Designing a minibinder against a calcium-binding protein

The binder covers a patch of β-strands and adjoining loops on its target, a calcium-binding protein. The strands display aliphatic side chains together with a tryptophan and a histidine, while a loop at one side carries a cysteine and acidic residues. The target sequence given here may be a single domain of the protein.

Target sequence: MIDLTFEKYSECTFSNLRIIDSYNVGQWKHYIVTFEGEIPEELQEPEALVIVGQTNDILQIILREEGCDSPLFQFTENEKNQISNWFQAHRNHQPK

Starting binder sequence: SLAELARLIQEEVDDFSRMIRGTRAALARVAPGSPAGAFLDRRLRYLRMLHRAYRDMLAHVRAQ

A model of the two together, with the target as the first chain:
Amino acid sequence: MIDLTFEKYSECTFSNLRIIDSYNVGQWKHYIVTFEGEIPEELQEPEALVIVGQTNDILQIILREEGCDSPLFQFTENEKNQISNWFQAHRNHQPK
Amino acid sequence: SLAELARLIQEEVDDFSRMIRGTRAALARVAPGSPAGAFLDRRLRYLRMLHRAYRDMLAHVRAQ
């Protein structure tokens, strides 16, 4: 995670990723992905919001806390890549 | 096409801007610290997150 308060940088490796929800916003599909790992303990119910376009391309991945964006942390590019790679490999095997 | 994609994202950004303005107006009409105020604050934070996310998407598409 990128710590926005102290300008620190620490790569997390995620495990046990799961899609727990999906819904439409306009023409875009939003997926909520949970994950585990060595995550900053300050994070409250961390989730990834994955925004997918009409052609199934991932357009954005955002770190959420309690359903809102985190004011304190952001995903690194490596962390987004972990989620993106997992998502593309597993999207068809998750509950609707 | 990229142009159509950008146009659709711009429409969503504009929708979020309208929702933010409406939510701020509603928040101004409720008592500070009330349960309705807390709900509207959380909704406003959520809408601002989406607004930023979609503005970032739009900038990326236009840079292509």

The binder has 64 residues and meets this surface with two helices. On helix 1, L5, L8, I9 and E12 gather around target W28, and F16 rests on target V25. On helix 2, A53, Y54 and M57 lie against the strands, while R42, R45, M49 and R52 reach the target loop running from E66 to D69.

Every structure and outcome here is a computed prediction, and no binding has been measured. Each variant is made from the best design so far, called the incumbent, and is compared with it.

1. The mutation I9K ranks far lower than the starting design. Binder I9, on helix 1, lies against target W28, and with lysine there the binder cannot be placed with confidence. A branched hydrocarbon suits an indole ring, and a flexible chain ending in a charge is probably a poor substitute. The starting design remains the incumbent.

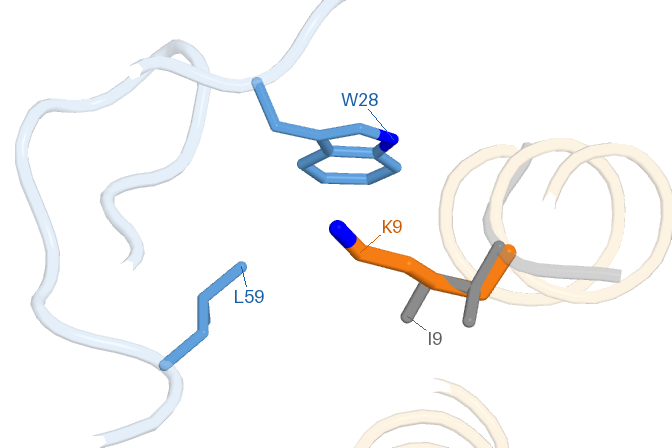
I9K is laid onto the earlier design's pose near target W28 and L59, with the old side chain gray, the new one orange and the target's residues blue. The close-ups each come from a single predicted structure, whose polar contacts are dashed; the text counts only contacts that most of the models share.

2. Y54I, on helix 2, also ranks far lower. The binder's tyrosine touches target W28, H30 and I51 and forms a hydrogen bond to H30, whereas the variant has no dependable docking arrangement. Isoleucine is hydrophobic but has neither the ring nor the hydroxyl, which suggests that hydrophobicity alone is not enough here.

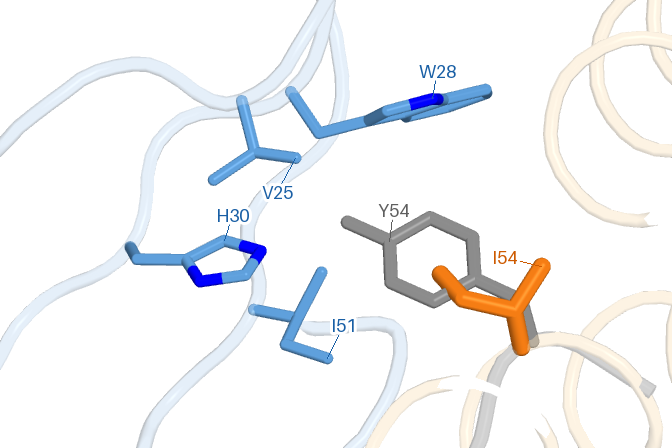
Y54I is overlaid on the earlier pose among target V25, W28, H30 and I51.

3. With E4R, the design ranks higher. The glutamate on helix 1 has no consistent partner on the target, and the arginine only brushes target Q54. So light a contact explains little, although replacing a negative charge with a positive one may suit a target that is acidic overall. This variant becomes the incumbent.

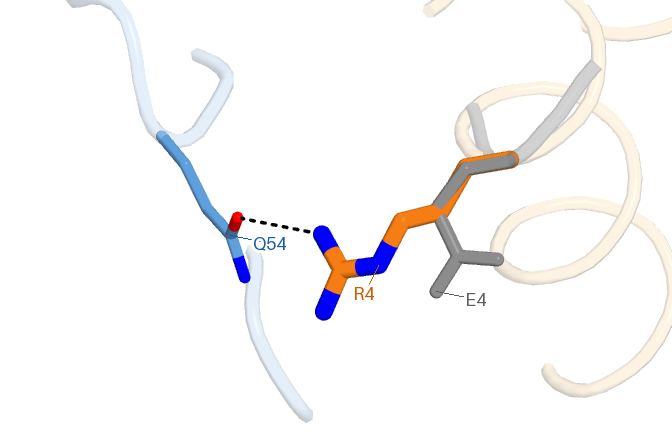
E4R is shown beside target Q54.

4. G22S ranks about level with the incumbent. Neither glycine nor serine at this helix 1 position keeps up a contact with the target, so a small change away from the interface appears to matter little. The mutation is not carried forward.

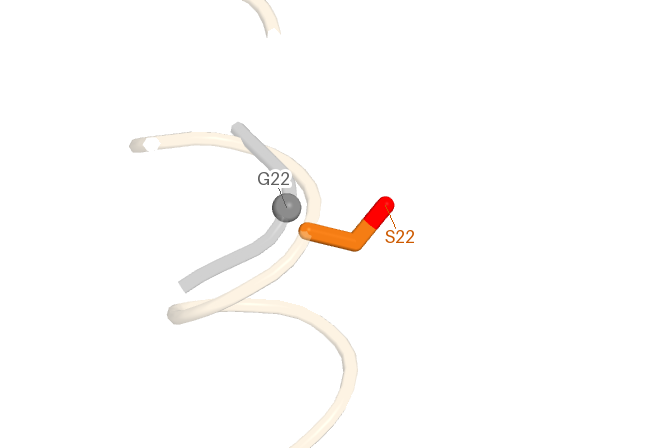
G22S is shown with no target residue near enough to draw.

5. Made together, M49F and A53V rank higher. Binder M49 touches target R64, C68 and D69, and phenylalanine keeps these partners while also reaching target L49 and I62. A turn further along helix 2, valine meets target I62 as alanine does, but with more bulk. Elsewhere, binder R45 gains a salt bridge to target D69, binder Y46 settles against target C68, and binder L50 meets target H30. The larger nonpolar side chains plausibly seat the helix more fully, though their separate shares are unknown. Both mutations enter the incumbent.

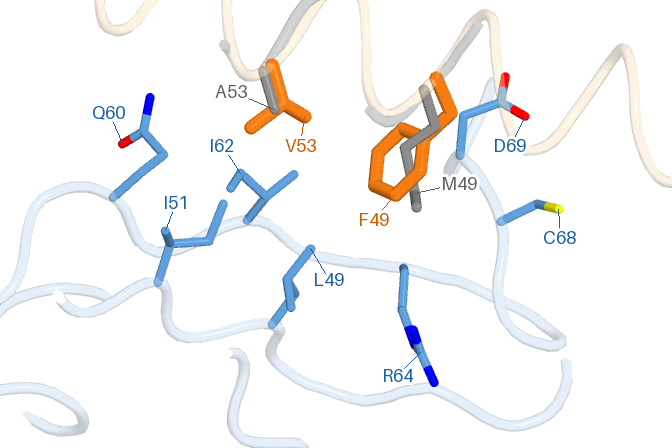
M49F and A53V appear with target L49, I51, Q60, I62, R64, C68 and D69.

6. Tried on this new incumbent, I9K ranks far lower again. The isoleucine still rests on target W28, and the lysine variant again yields no reliable complex. The gains on helix 2 apparently cannot offset a charge in place of this nonpolar contact.

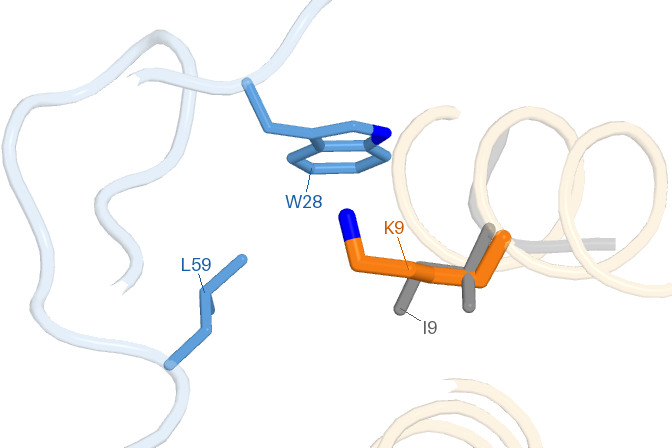
I9K is superimposed on the earlier pose next to target W28 and L59.

7. The variant carrying R45G and Y54F ranks far lower. In the incumbent, binder R45 lies against target C68 and engages D69 through a salt bridge and a hydrogen bond to its backbone, while binder Y54 hydrogen-bonds to target H30. The variant's placement is uncertain. Glycine removes the arginine's contacts and tends to weaken a helix, and phenylalanine keeps the tyrosine's ring but loses its hydroxyl. Either mutation, or both, could be responsible.

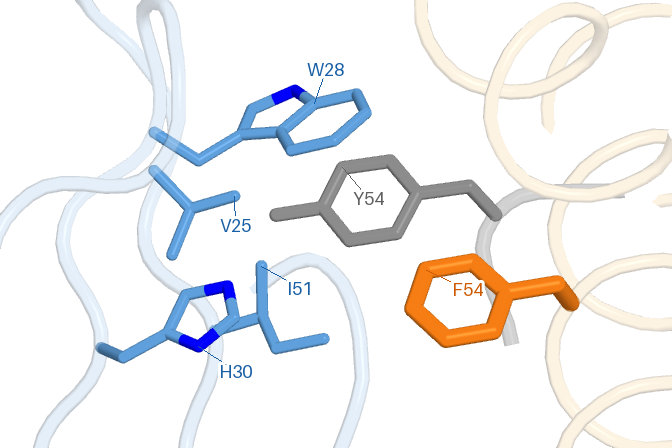
Y54F is shown among target V25, W28, H30 and I51.

8. H60T ranks far below the incumbent. Binder H60, near the end of helix 2, has no lasting target contact, yet the threonine variant cannot be docked confidently. The contacts do not explain this. Threonine's β-branching is relatively unfavorable in helices, so an effect on the binder's own structure is possible.

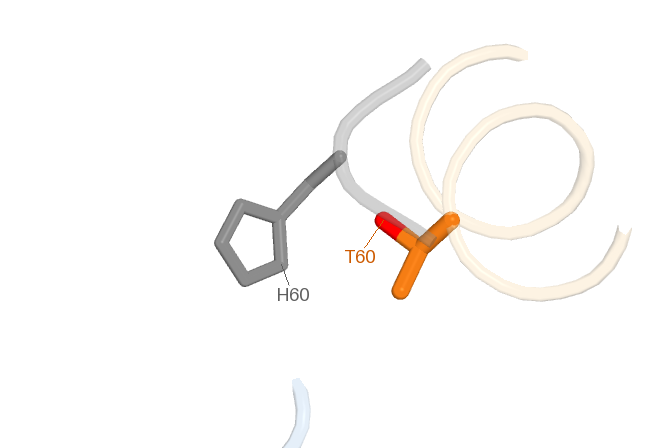
H60T appears with no target residue within drawing distance.

9. For P35E, the result is a far lower rank. The proline sits at the start of helix 2 with no regular target partner, and the variant lacks a trustworthy bound position. Again the contacts offer no answer. Proline restricts the backbone and may help set the turn that aligns the helices.

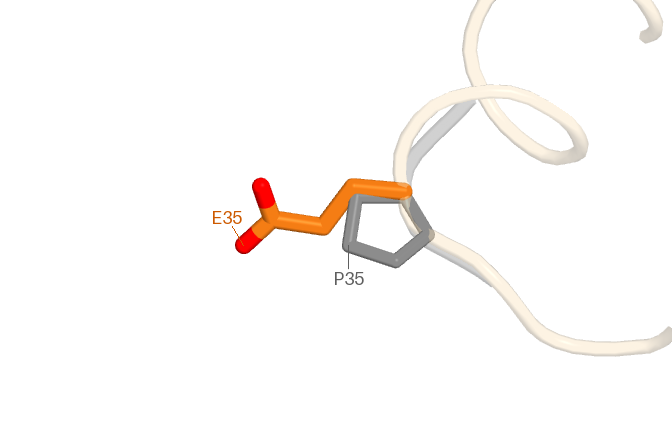
P35E is laid onto the earlier pose, with no target residue close enough to show.

10. Combining R4E with V53T ranks far lower. In the incumbent, binder R4 now hydrogen-bonds to target Q54 and binder V53 presses on target I62, but the variant has no well-defined complex. R4E restores the original negative charge, while V53T keeps roughly the valine's shape and brings a hydroxyl to a nonpolar contact. Both could be costly, and this variant does not separate them.

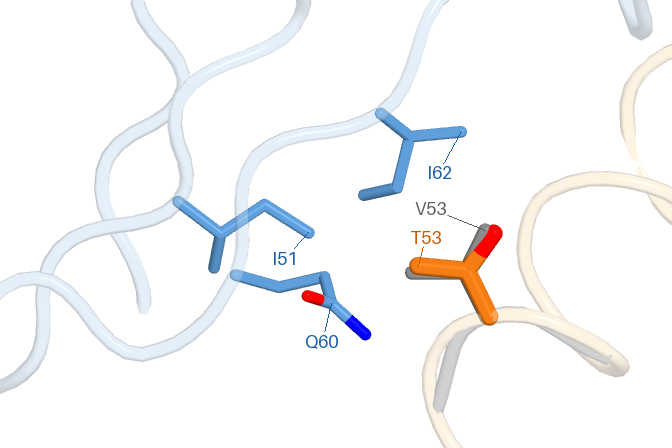
V53T is overlaid on the earlier pose beside target I51, Q60 and I62.

11. E12A ranks far lower. The glutamate on helix 1 lies along target W28 and hydrogen-bonds to it, whereas alanine scarcely reaches the ring. Helix 2 is affected too, since binder R42 loses its hydrogen bond to the backbone of target E66 and binder Y46 leaves target C68. An alanine side chain cannot form a hydrogen bond, so the lost polar link may be one that helps orient the whole binder.

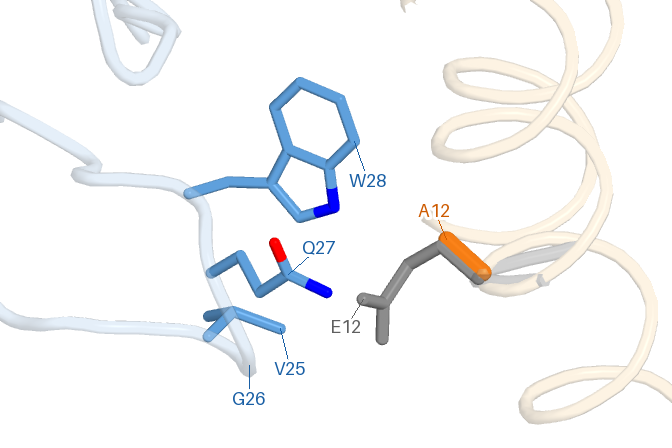
E12A is shown with target V25, G26, Q27 and W28.

12. The L8V variant ranks far below the incumbent. Binder L8 is part of the helix 1 cluster around target W28, and with valine the binder's position becomes doubtful. Valine is still nonpolar, but it is shorter and less suited to a helix, so reach, helix stability or both may be at stake.

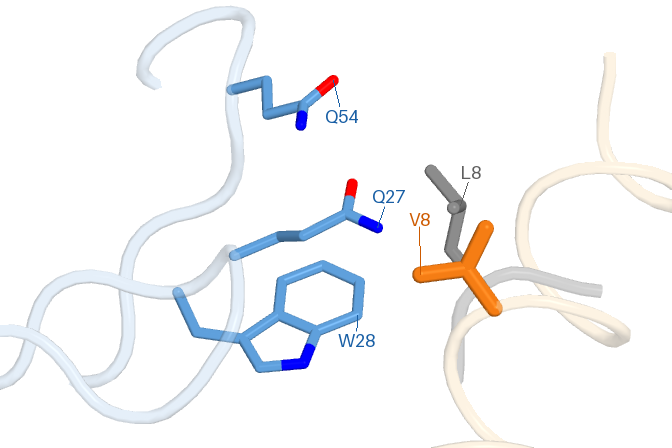
L8V appears beside target Q27, W28 and Q54.

13. With L50T, the design ranks far lower. The leucine on helix 2 rests against target H30, and the variant gives no convincing placement. Threonine is smaller, more polar and β-branched, and probably covers the histidine ring less well.

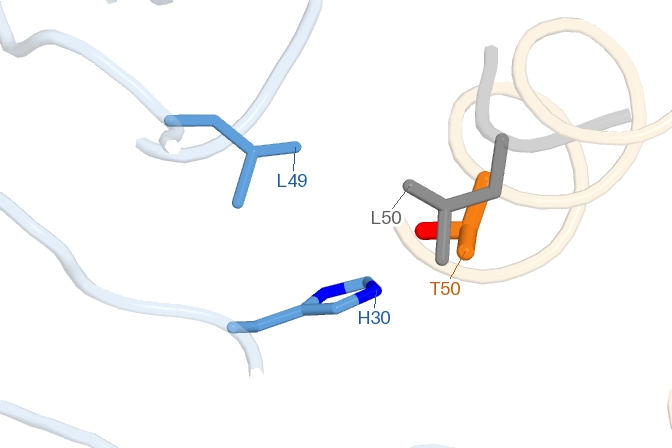
L50T is shown near target H30 and L49.

14. Y46W and D56Q together rank lower. Tryptophan at binder position 46 contacts target C68, just as tyrosine does. Further along helix 2, the aspartate grazes target Q60, and the glutamine grazes Q60 and I62. These similar contacts do not account for the decline, which could reflect the bulkier ring, the lost charge or both. Neither mutation is kept.

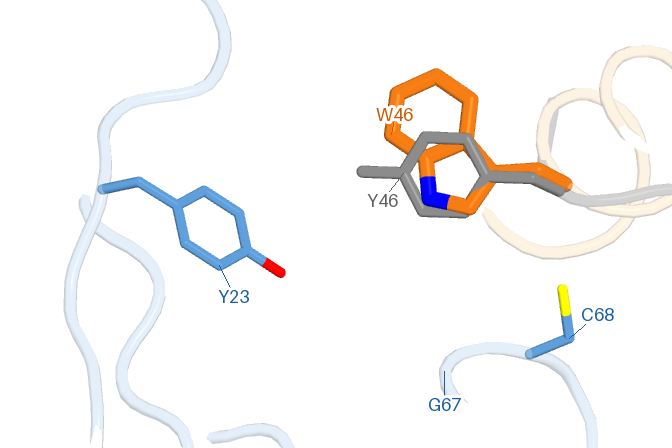
Y46W is drawn with target Y23, G67 and C68.

15. Pairing R42I with M57N ranks far lower. Binder R42 hydrogen-bonds to the backbone of target E66, and binder M57 nestles among target I51, L59 and Q60. No reliable arrangement emerges for the variant. Isoleucine cannot make the arginine's hydrogen bond, and asparagine puts a short polar group in a largely nonpolar site, but neither effect is isolated.

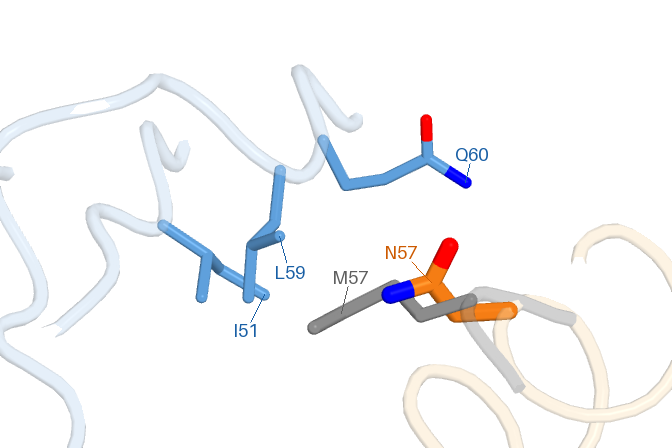
M57N is shown against target I51, L59 and Q60.

16. L8T ranks far lower. The leucine's contact with target W28 gives way to an uncertain complex, as it does with valine. Both replacements are short and β-branched, and only threonine is polar, so side-chain shape seems a better shared explanation than polarity.

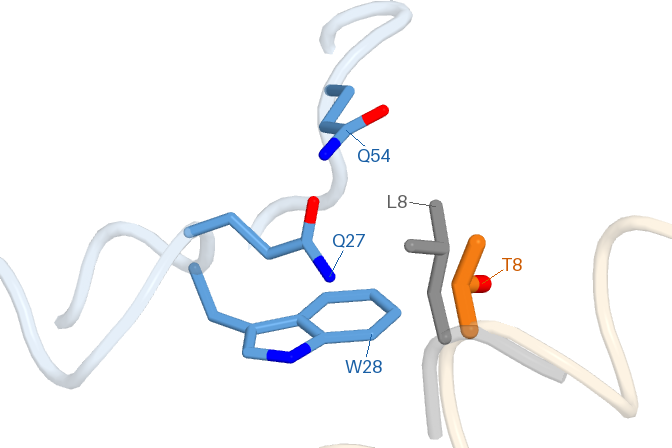
L8T appears with target Q27, W28 and Q54.

17. The E12S variant ranks higher. Serine gives up the glutamate's packing against target W28 but keeps a hydrogen bond to it. Alanine, of similar size, lacks that bond and ranks far lower, so the comparison points to hydrogen bonding as the useful feature at binder position 12. Serine may supply it without the cost of holding a long, charged side chain at the interface. E12S joins the incumbent.

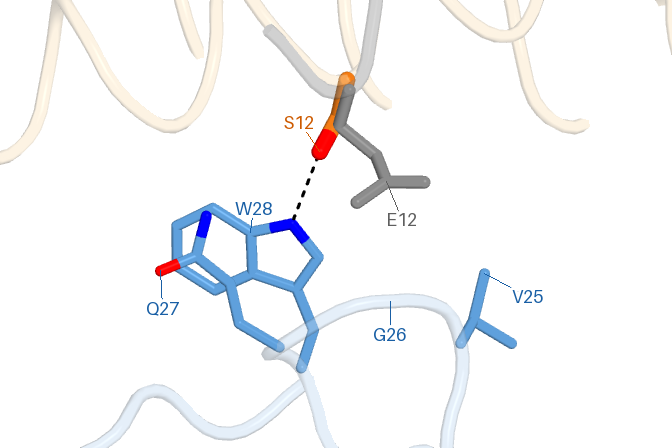
E12S is shown beside target V25, G26, Q27 and W28.

18. Y54T ranks far below this incumbent. The binder's tyrosine spans target W28, H30 and I51 and hydrogen-bonds to H30, while the threonine variant has no secure placement. Threonine carries a hydroxyl, but close to the backbone. Together with Y54I, this suggests that the site needs the reach and broad surface of the tyrosine.

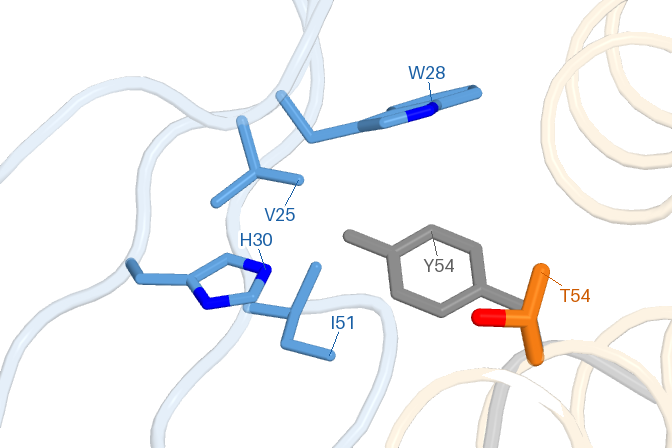
Y54T is laid onto the earlier pose among target V25, W28, H30 and I51.

19. R42M leaves the rank about the same. The arginine's hydrogen bond to the backbone of target E66 disappears, and methionine forms no persistent contact in its place. That bond therefore looks dispensable. This makes M57N the likelier problem in variant 15, although isoleucine at binder position 42 need not behave like methionine. The incumbent keeps R42.

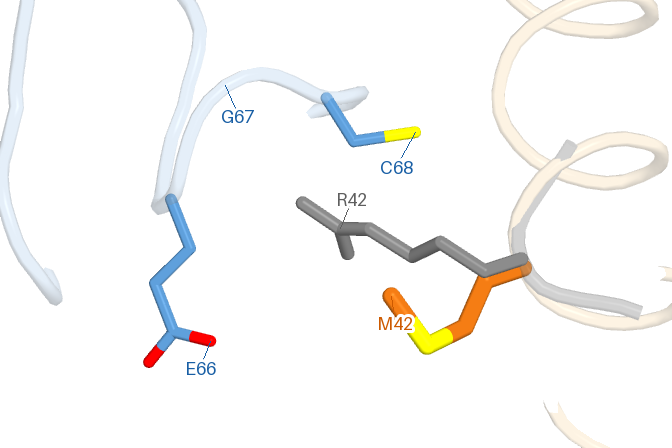
R42M is shown near target E66, G67 and C68.

The best design overall is variant 17, which carries E4R, E12S, M49F and A53V. It ranks far higher than the starting design, and its interface is predicted with confidence.

Final binder sequence: SLARLARLIQESVDDFSRMIRGTRAALARVAPGSPAGAFLDRRLRYLRFLHRVYRDMLAHVRAQ

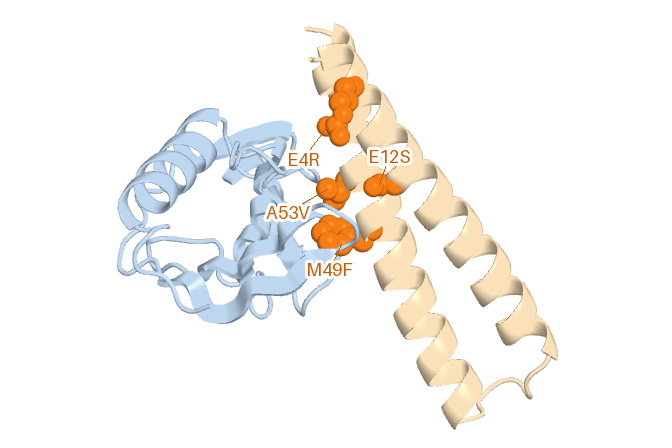
The whole final complex is shown with the target pale blue, the binder pale orange and the side chains that differ from the start as orange spheres.

On helix 1, the predictions favor surrounding target W28 with the nonpolar side chains of binder L5, L8 and I9, with F16 covering target V25. Binder position 8 does best with leucine rather than a short, β-branched residue, and position 9 with isoleucine rather than lysine. Position 12 appears to need a hydrogen bond to the tryptophan, and serine is the best of the residues tried. At position 4, arginine is preferred to glutamate.

On helix 2, the predictions favor well-filled, largely nonpolar contact with the strands. Binder F49 and V53, favored as a pair, cover target I62, while binder L50 and Y54 meet target H30, the tyrosine adding a hydrogen bond. Binder M57 against target I51 and L59, and binder R45 paired with target D69, also belong to the modelled interface, though neither is tested alone. Binder position 42 accepts methionine as well as arginine.

The changes to avoid, on these predictions, are a charge in place of I9, alanine at position 12, and short, β-branched replacements for L8, L50 or Y54. Binder P35 and H60 are also best retained, since a residue with no steady target contact is not necessarily free to change.